The binder covers a helical face and neighbouring loops of its target, the DNA repair protein methylated-DNA--protein-cysteine methyltransferase. Every structure and binding outcome here is computed, not measured.

Target: MSETDNFRHRVLQIIAAIPYGQVTTYGNVAQLAGSPRAARQVGGVLRKLPEGSTLPWHRVINRHGEISQQGEDFKRQRQALLEEGIMFEGGQIDLQKYGWKW

Starting 86-residue minibinder: QQQQQDAAAAFLALFLGGDPKKPGNLTPEAKEFYKSLTPEEKAGFKEMSKGDSPLFRKLLKKMAKNPNMKQYVAPFEKLHKEISAQ

Each candidate is compared with the parent sequence, the best design so far.

How does p.Gln2Trp + p.Ile83Val + p.Ser84Asn fare?

Prediction: Worse, with no reliable placement. In the parent sequence, Gln2 rests on target Tyr20, Ile83 on target His9, Leu12, Gln13 and Leu55, and Ser84 has no steady partner. Valine may underfill the Ile83 site, or tryptophan may crowd Tyr20.

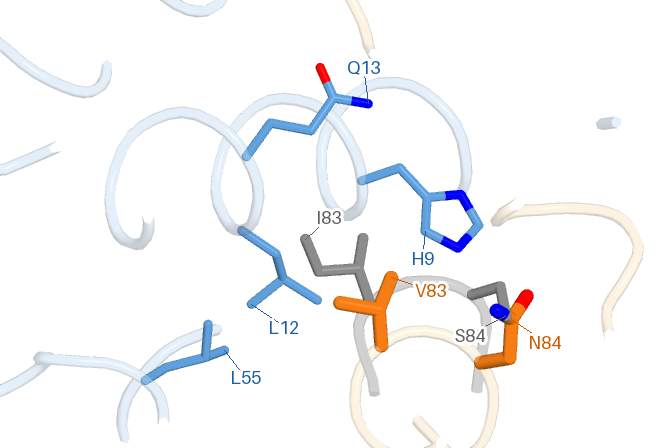
Swaps p.Ile83Val + p.Ser84Asn (old side chains gray, new orange) with target His9, Leu12, Gln13 and Leu55 (blue). Each close-up shows one of several predicted models, with close polar atoms joined by dashes; the text goes by what most predictions agree on, which may be fewer bonds.

Does p.Ala9Leu + p.Leu12Arg + p.Lys50Phe + p.Gly51Asp impair binding?

Prediction: Yes, and the docking becomes uncertain. Binder Leu12 originally covers target Gln13, Ala16 and Ala17, while binder Ala9 meets Ala17 and Lys50 meets target Met1. Charged arginine plausibly suits the alanine patch poorly, though no swap is isolated.

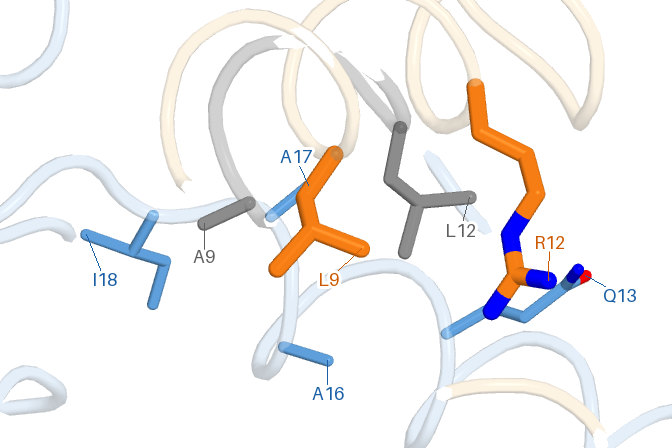
Swaps p.Ala9Leu + p.Leu12Arg with target Gln13, Ala16 and Ala17.

Would p.Lys50Ile + p.Lys78His + p.Glu82Asp make the complex more or less stable?

Prediction: Less stable, without a dependable arrangement. Binder Glu82 originally hydrogen-bonds to target Ser53 and Thr54, and binder Lys78 leans on Thr54. Aspartate keeps the charge but, one carbon shorter, may not reach.

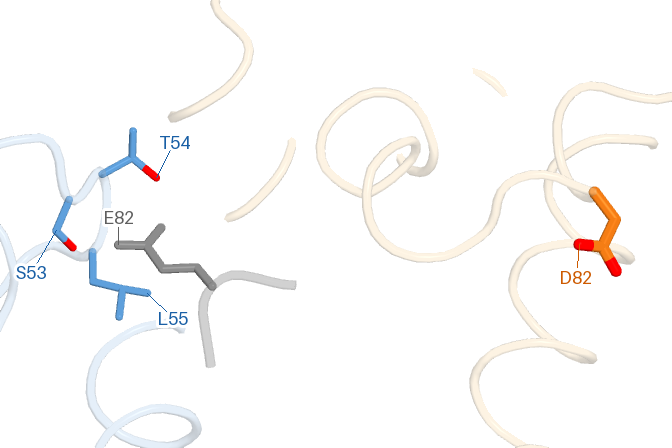
Swap p.Glu82Asp, overlaid on the earlier pose, with target Ser53, Thr54 and Leu55.

How does p.Ala9Phe + p.Leu16Tyr + p.Gly17Ile compare?

Prediction: It fares worse, its placement unresolved. Binder Leu16 starts against target Gln13, Ile14 and Trp102, and Gly17 grazes that tryptophan. All three swaps add bulk, possibly holding the binder's first helix away.

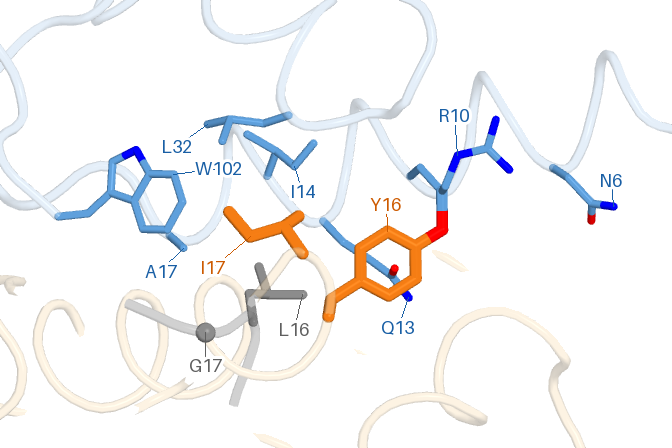
Swaps p.Leu16Tyr + p.Gly17Ile with target Gln13, Ile14 and Trp102.

Does p.Ala13Val + p.Phe45Leu weaken binding?

Prediction: Yes, and no trustworthy complex emerges. Binder Ala13 only brushes target Ala17, Trp100 and Trp102, while binder Phe45 bonds to target Gln13 through its backbone, as leucine also could. These contacts leave the loss unexplained.

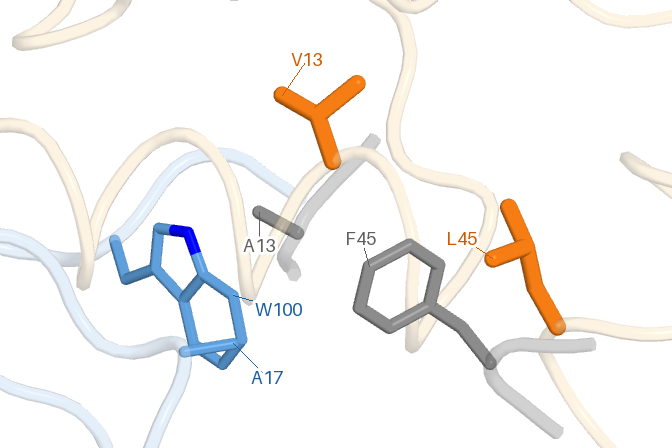
Swaps p.Ala13Val + p.Phe45Leu, overlaid on the earlier pose, with target Ala17 and Trp100.

Would p.Gln2Pro + p.Ala13Ser + p.Pro23Val raise or lower the complex's stability?

Prediction: Raise it, so this candidate becomes the parent sequence. Binder Pro2 still meets target Tyr20, Ser13 makes only glancing contact, and Val23 has no steady partner. Unchanged binder Asp6 gains a hydrogen bond to the Tyr20 backbone, perhaps reflecting a better-seated first helix.

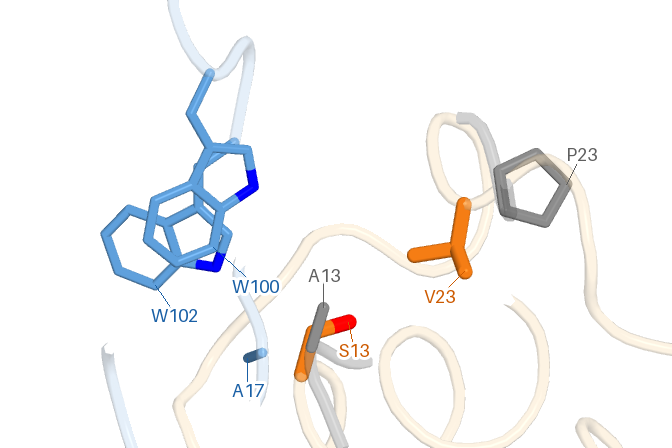
Swaps p.Ala13Ser + p.Pro23Val with target Ala17, Trp100 and Trp102.

How does p.Ser49Asn + p.Ser84Val fare?

Prediction: Better, and both swaps carry forward. Binder Ser49 by now only skims target Met1, whereas Asn49 lies against target His9, bonds to it through its own backbone, and hydrogen-bonds to target Gln13. The longer amide plausibly suits this polar pair, although binder Val84, now brushing His9, may contribute.

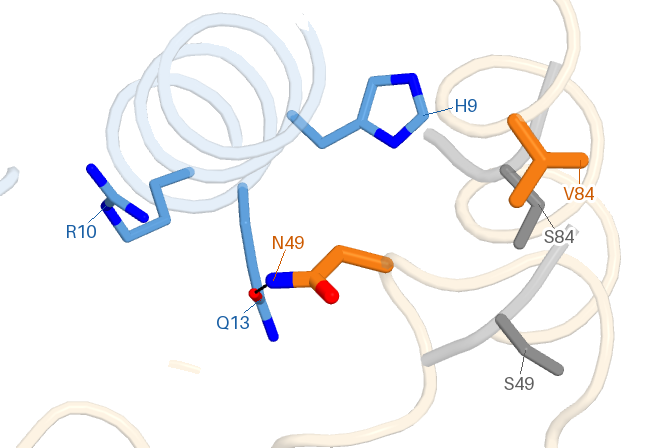
Swaps p.Ser49Asn + p.Ser84Val, the old binder overlaid on the new pose, with target His9, Arg10 and Gln13.

Does p.Ala9Val impair binding?

Prediction: Yes. Valine keeps alanine's contact with target Ala17, and binder Lys22 even gains one with target Lys101, so contacts do not explain this. Valine's branching may fit the tight spot, or the helix, less well.

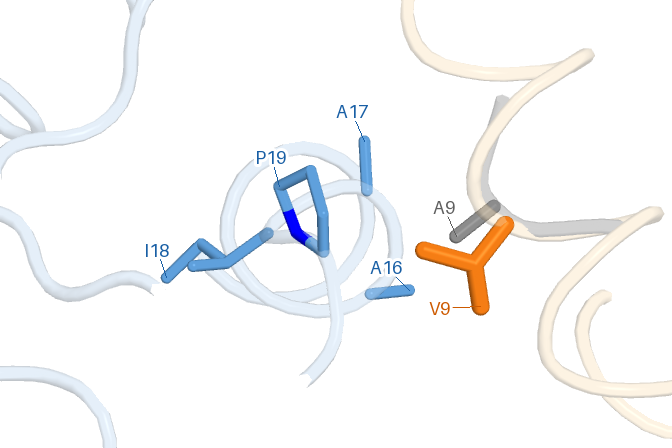
Swap p.Ala9Val with target Ala16, Ala17, Ile18 and Pro19.

With p.Glu82Leu + p.Val84Ile, is the complex more or less stable?

Prediction: Far less stable, with no reliable docking. Leucine cannot reproduce binder Glu82's side-chain hydrogen bonds to target Ser53 and Thr54. That seems a likelier cause than enlarging binder Val84, which merely grazes target His9.

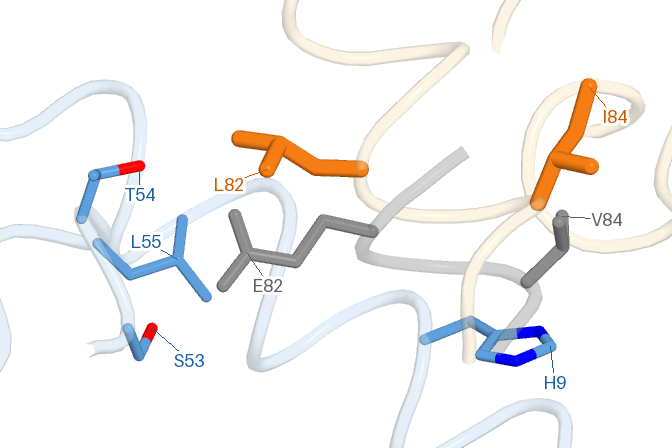
Swaps p.Glu82Leu + p.Val84Ile with target His9, Ser53, Thr54 and Leu55.

How does p.Asp6Phe + p.Leu16Met compare?

Prediction: It fares far worse, its position uncertain. Phenylalanine cannot supply binder Asp6's hydrogen bond to the target Tyr20 backbone, and its ring may crowd the site. Binder Leu16 touches the target only lightly here, but methionine could share the blame.

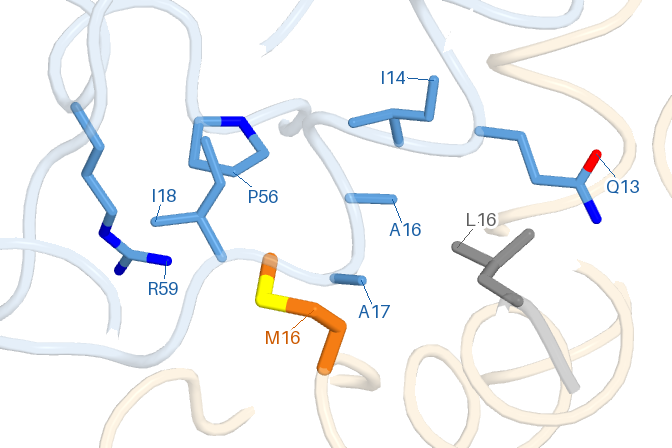
Swap p.Leu16Met, overlaid on the earlier pose, with target Gln13, Ile14 and Ala17.

Does p.Leu79Ile + p.Ala85Ser weaken binding?

Prediction: No, modelled binding improves, and both swaps stay. Binder Ile79 meets target Ala16 as leucine does, position 85 still lacks a steady partner, and binder Lys50 loses target Met1. The contacts offer no clear reason for the gain.

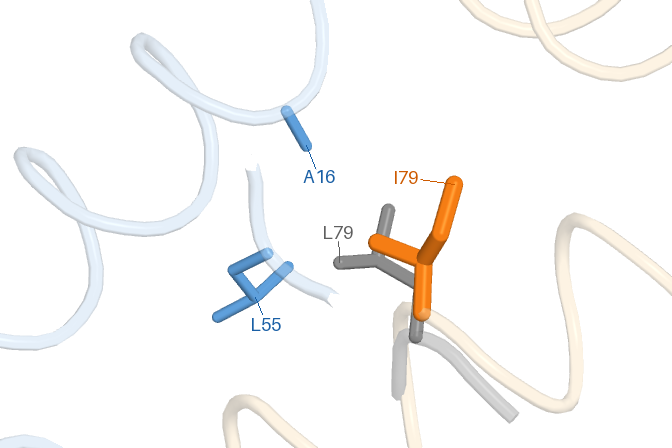
Swap p.Leu79Ile with target Ala16 and Leu55.

Would p.Gly18Phe + p.Glu82Arg make the complex more or less stable?

Prediction: Far less stable, with no settled arrangement. Arginine puts a long, positive hydrogen-bond donor where binder Glu82 accepts bonds from target Ser53 and Thr54, a probable mismatch. Replacing flexible binder Gly18, which skims target Trp102, may also cost something.

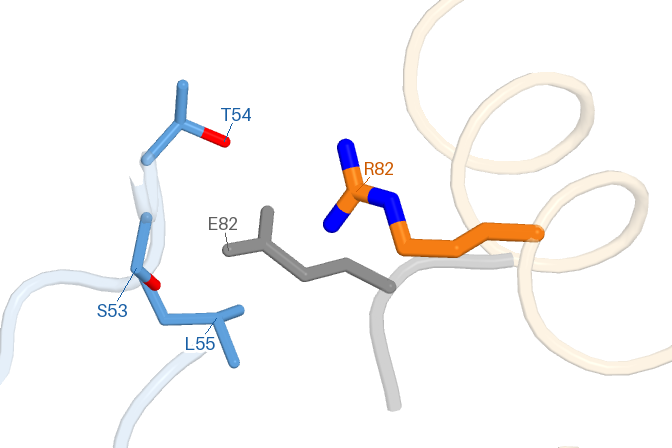
Swap p.Glu82Arg, overlaid on the earlier pose, with target Ser53, Thr54 and Leu55.

How does p.Phe45Tyr fare?

Prediction: Better, and it joins the parent sequence. Tyrosine keeps the backbone hydrogen bond to target Gln13 and now also presses against that residue. Binder Leu16 gains target Trp100, while binder Asp6 loses its bond to target Tyr20. The added packing apparently outweighs that loss.

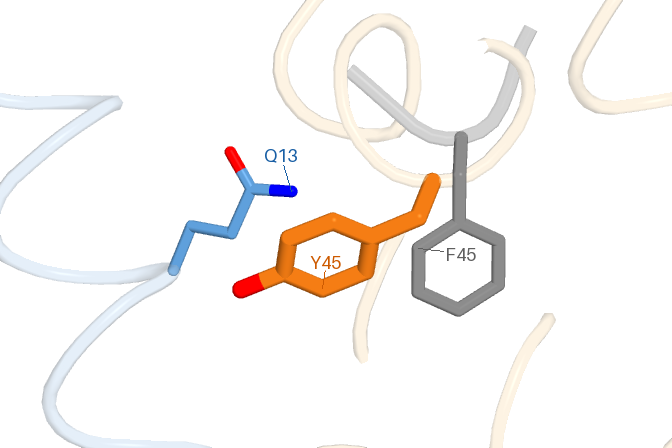
Swap p.Phe45Tyr with target Gln13.

Does p.Phe11Leu + p.Leu37Ala + p.Tyr45Met + p.Lys81Arg impair binding?

Prediction: No, computed binding improves, and all four are kept. Binder Met45 retains the backbone bond to target Gln13 without tyrosine's packing. Binder Leu12, Leu16 and Met48 now close against Gln13, and Leu16 leaves target Trp100. The other swapped positions lack steady target contacts, so repacking within the binder may be involved.

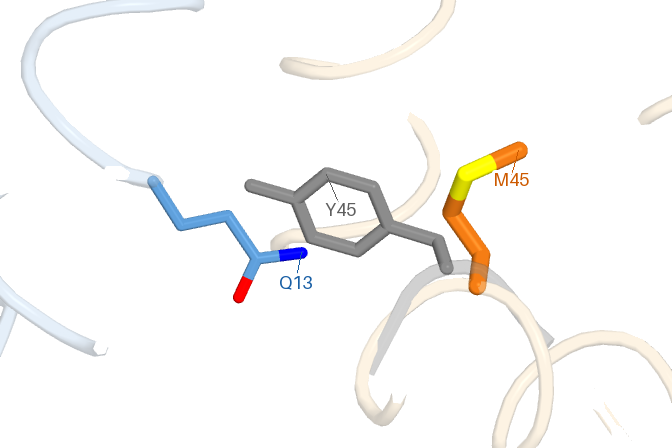
Swap p.Tyr45Met with target Gln13.

With p.Gly17Thr + p.Gly24Pro, is the complex more or less stable?

Prediction: About equally stable, so the parent sequence stands. Binder Thr17 rests on target Trp102, which glycine only brushes, and Pro24 has no steady partner. Binder Ser13 gains contact with target Ala17 and a hydrogen bond to Trp100, and binder Lys22 bonds to the Trp102 backbone. Binder Ile79 loses target Ala16, however, perhaps offsetting these gains.

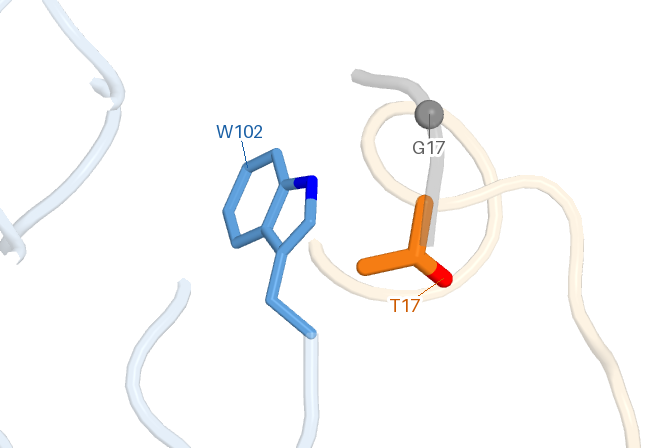
Swap p.Gly17Thr with target Trp102.

How does p.Leu16Glu + p.Glu82Arg + p.Ile83Phe + p.Gln86Ile fare?

Prediction: Far worse, without a credible placement. All four alter interface residues. Besides Glu82's hydrogen bonds, the parent sequence sets Leu16 against target Gln13 and Trp102, Ile83 against target His9, Leu12 and Gln13, and Gln86 against target Leu12 and Leu49. New charges and bulk could disrupt several sites together.

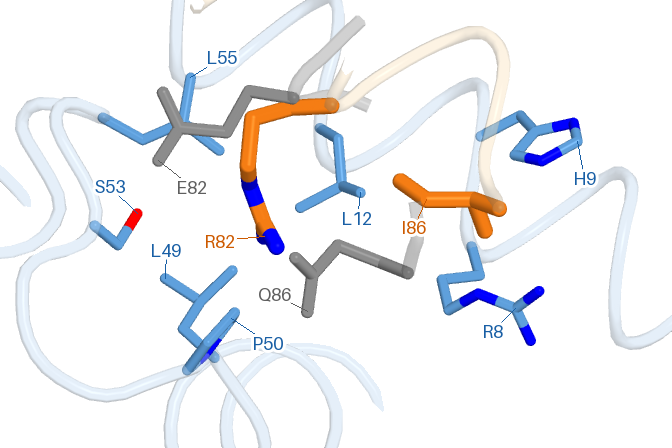
Swaps p.Glu82Arg + p.Gln86Ile with target Arg8, Leu12, Leu49, Ser53 and Leu55.

The best design is the candidate that introduces p.Phe11Leu + p.Leu37Ala + p.Tyr45Met + p.Lys81Arg, predicted to be far better than the start. It inherits p.Gln2Pro + p.Ala13Ser + p.Pro23Val + p.Ser49Asn + p.Leu79Ile + p.Ser84Val + p.Ala85Ser.

Final sequence: QPQQQDAAAALLSLFLGGDPKKVGNLTPEAKEFYKSATPEEKAGMKEMNKGDSPLFRKLLKKMAKNPNMKQYVAPFEKIHREIVSQ

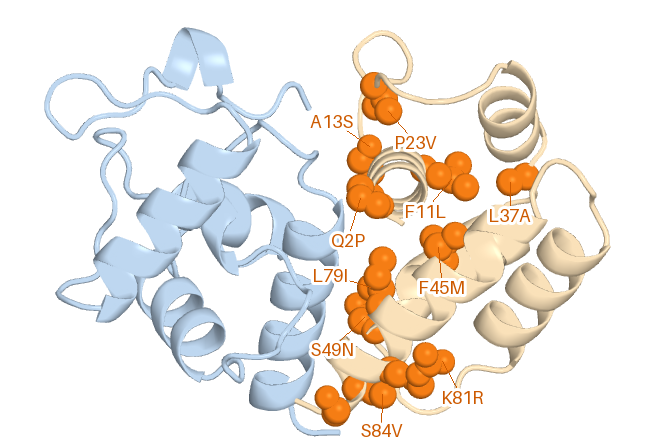
The final complex, target pale blue and binder pale orange, with changed side chains as orange spheres.

The predictions favor surrounding target Gln13 and covering neighbouring Ala16 and Ala17 with nonpolar side chains: binder Leu12, Leu16, Met48, Ile79 and a small Ala9. Binder position 45 bonds through its backbone and accepts tyrosine or methionine. An amide at binder position 49 appears to suit target His9 and Gln13, while binder Ile83 and Gln86 cover target Leu12, and binder Asp6 meets target Tyr20.

They also favor glutamate at binder position 82, facing target Ser53 and Thr54. Every candidate making it shorter, nonpolar or positive loses, though always alongside other swaps. Added bulk at binder position 9 is disfavored and, less certainly, so are charges at 12 or 16 and resizing Ile83.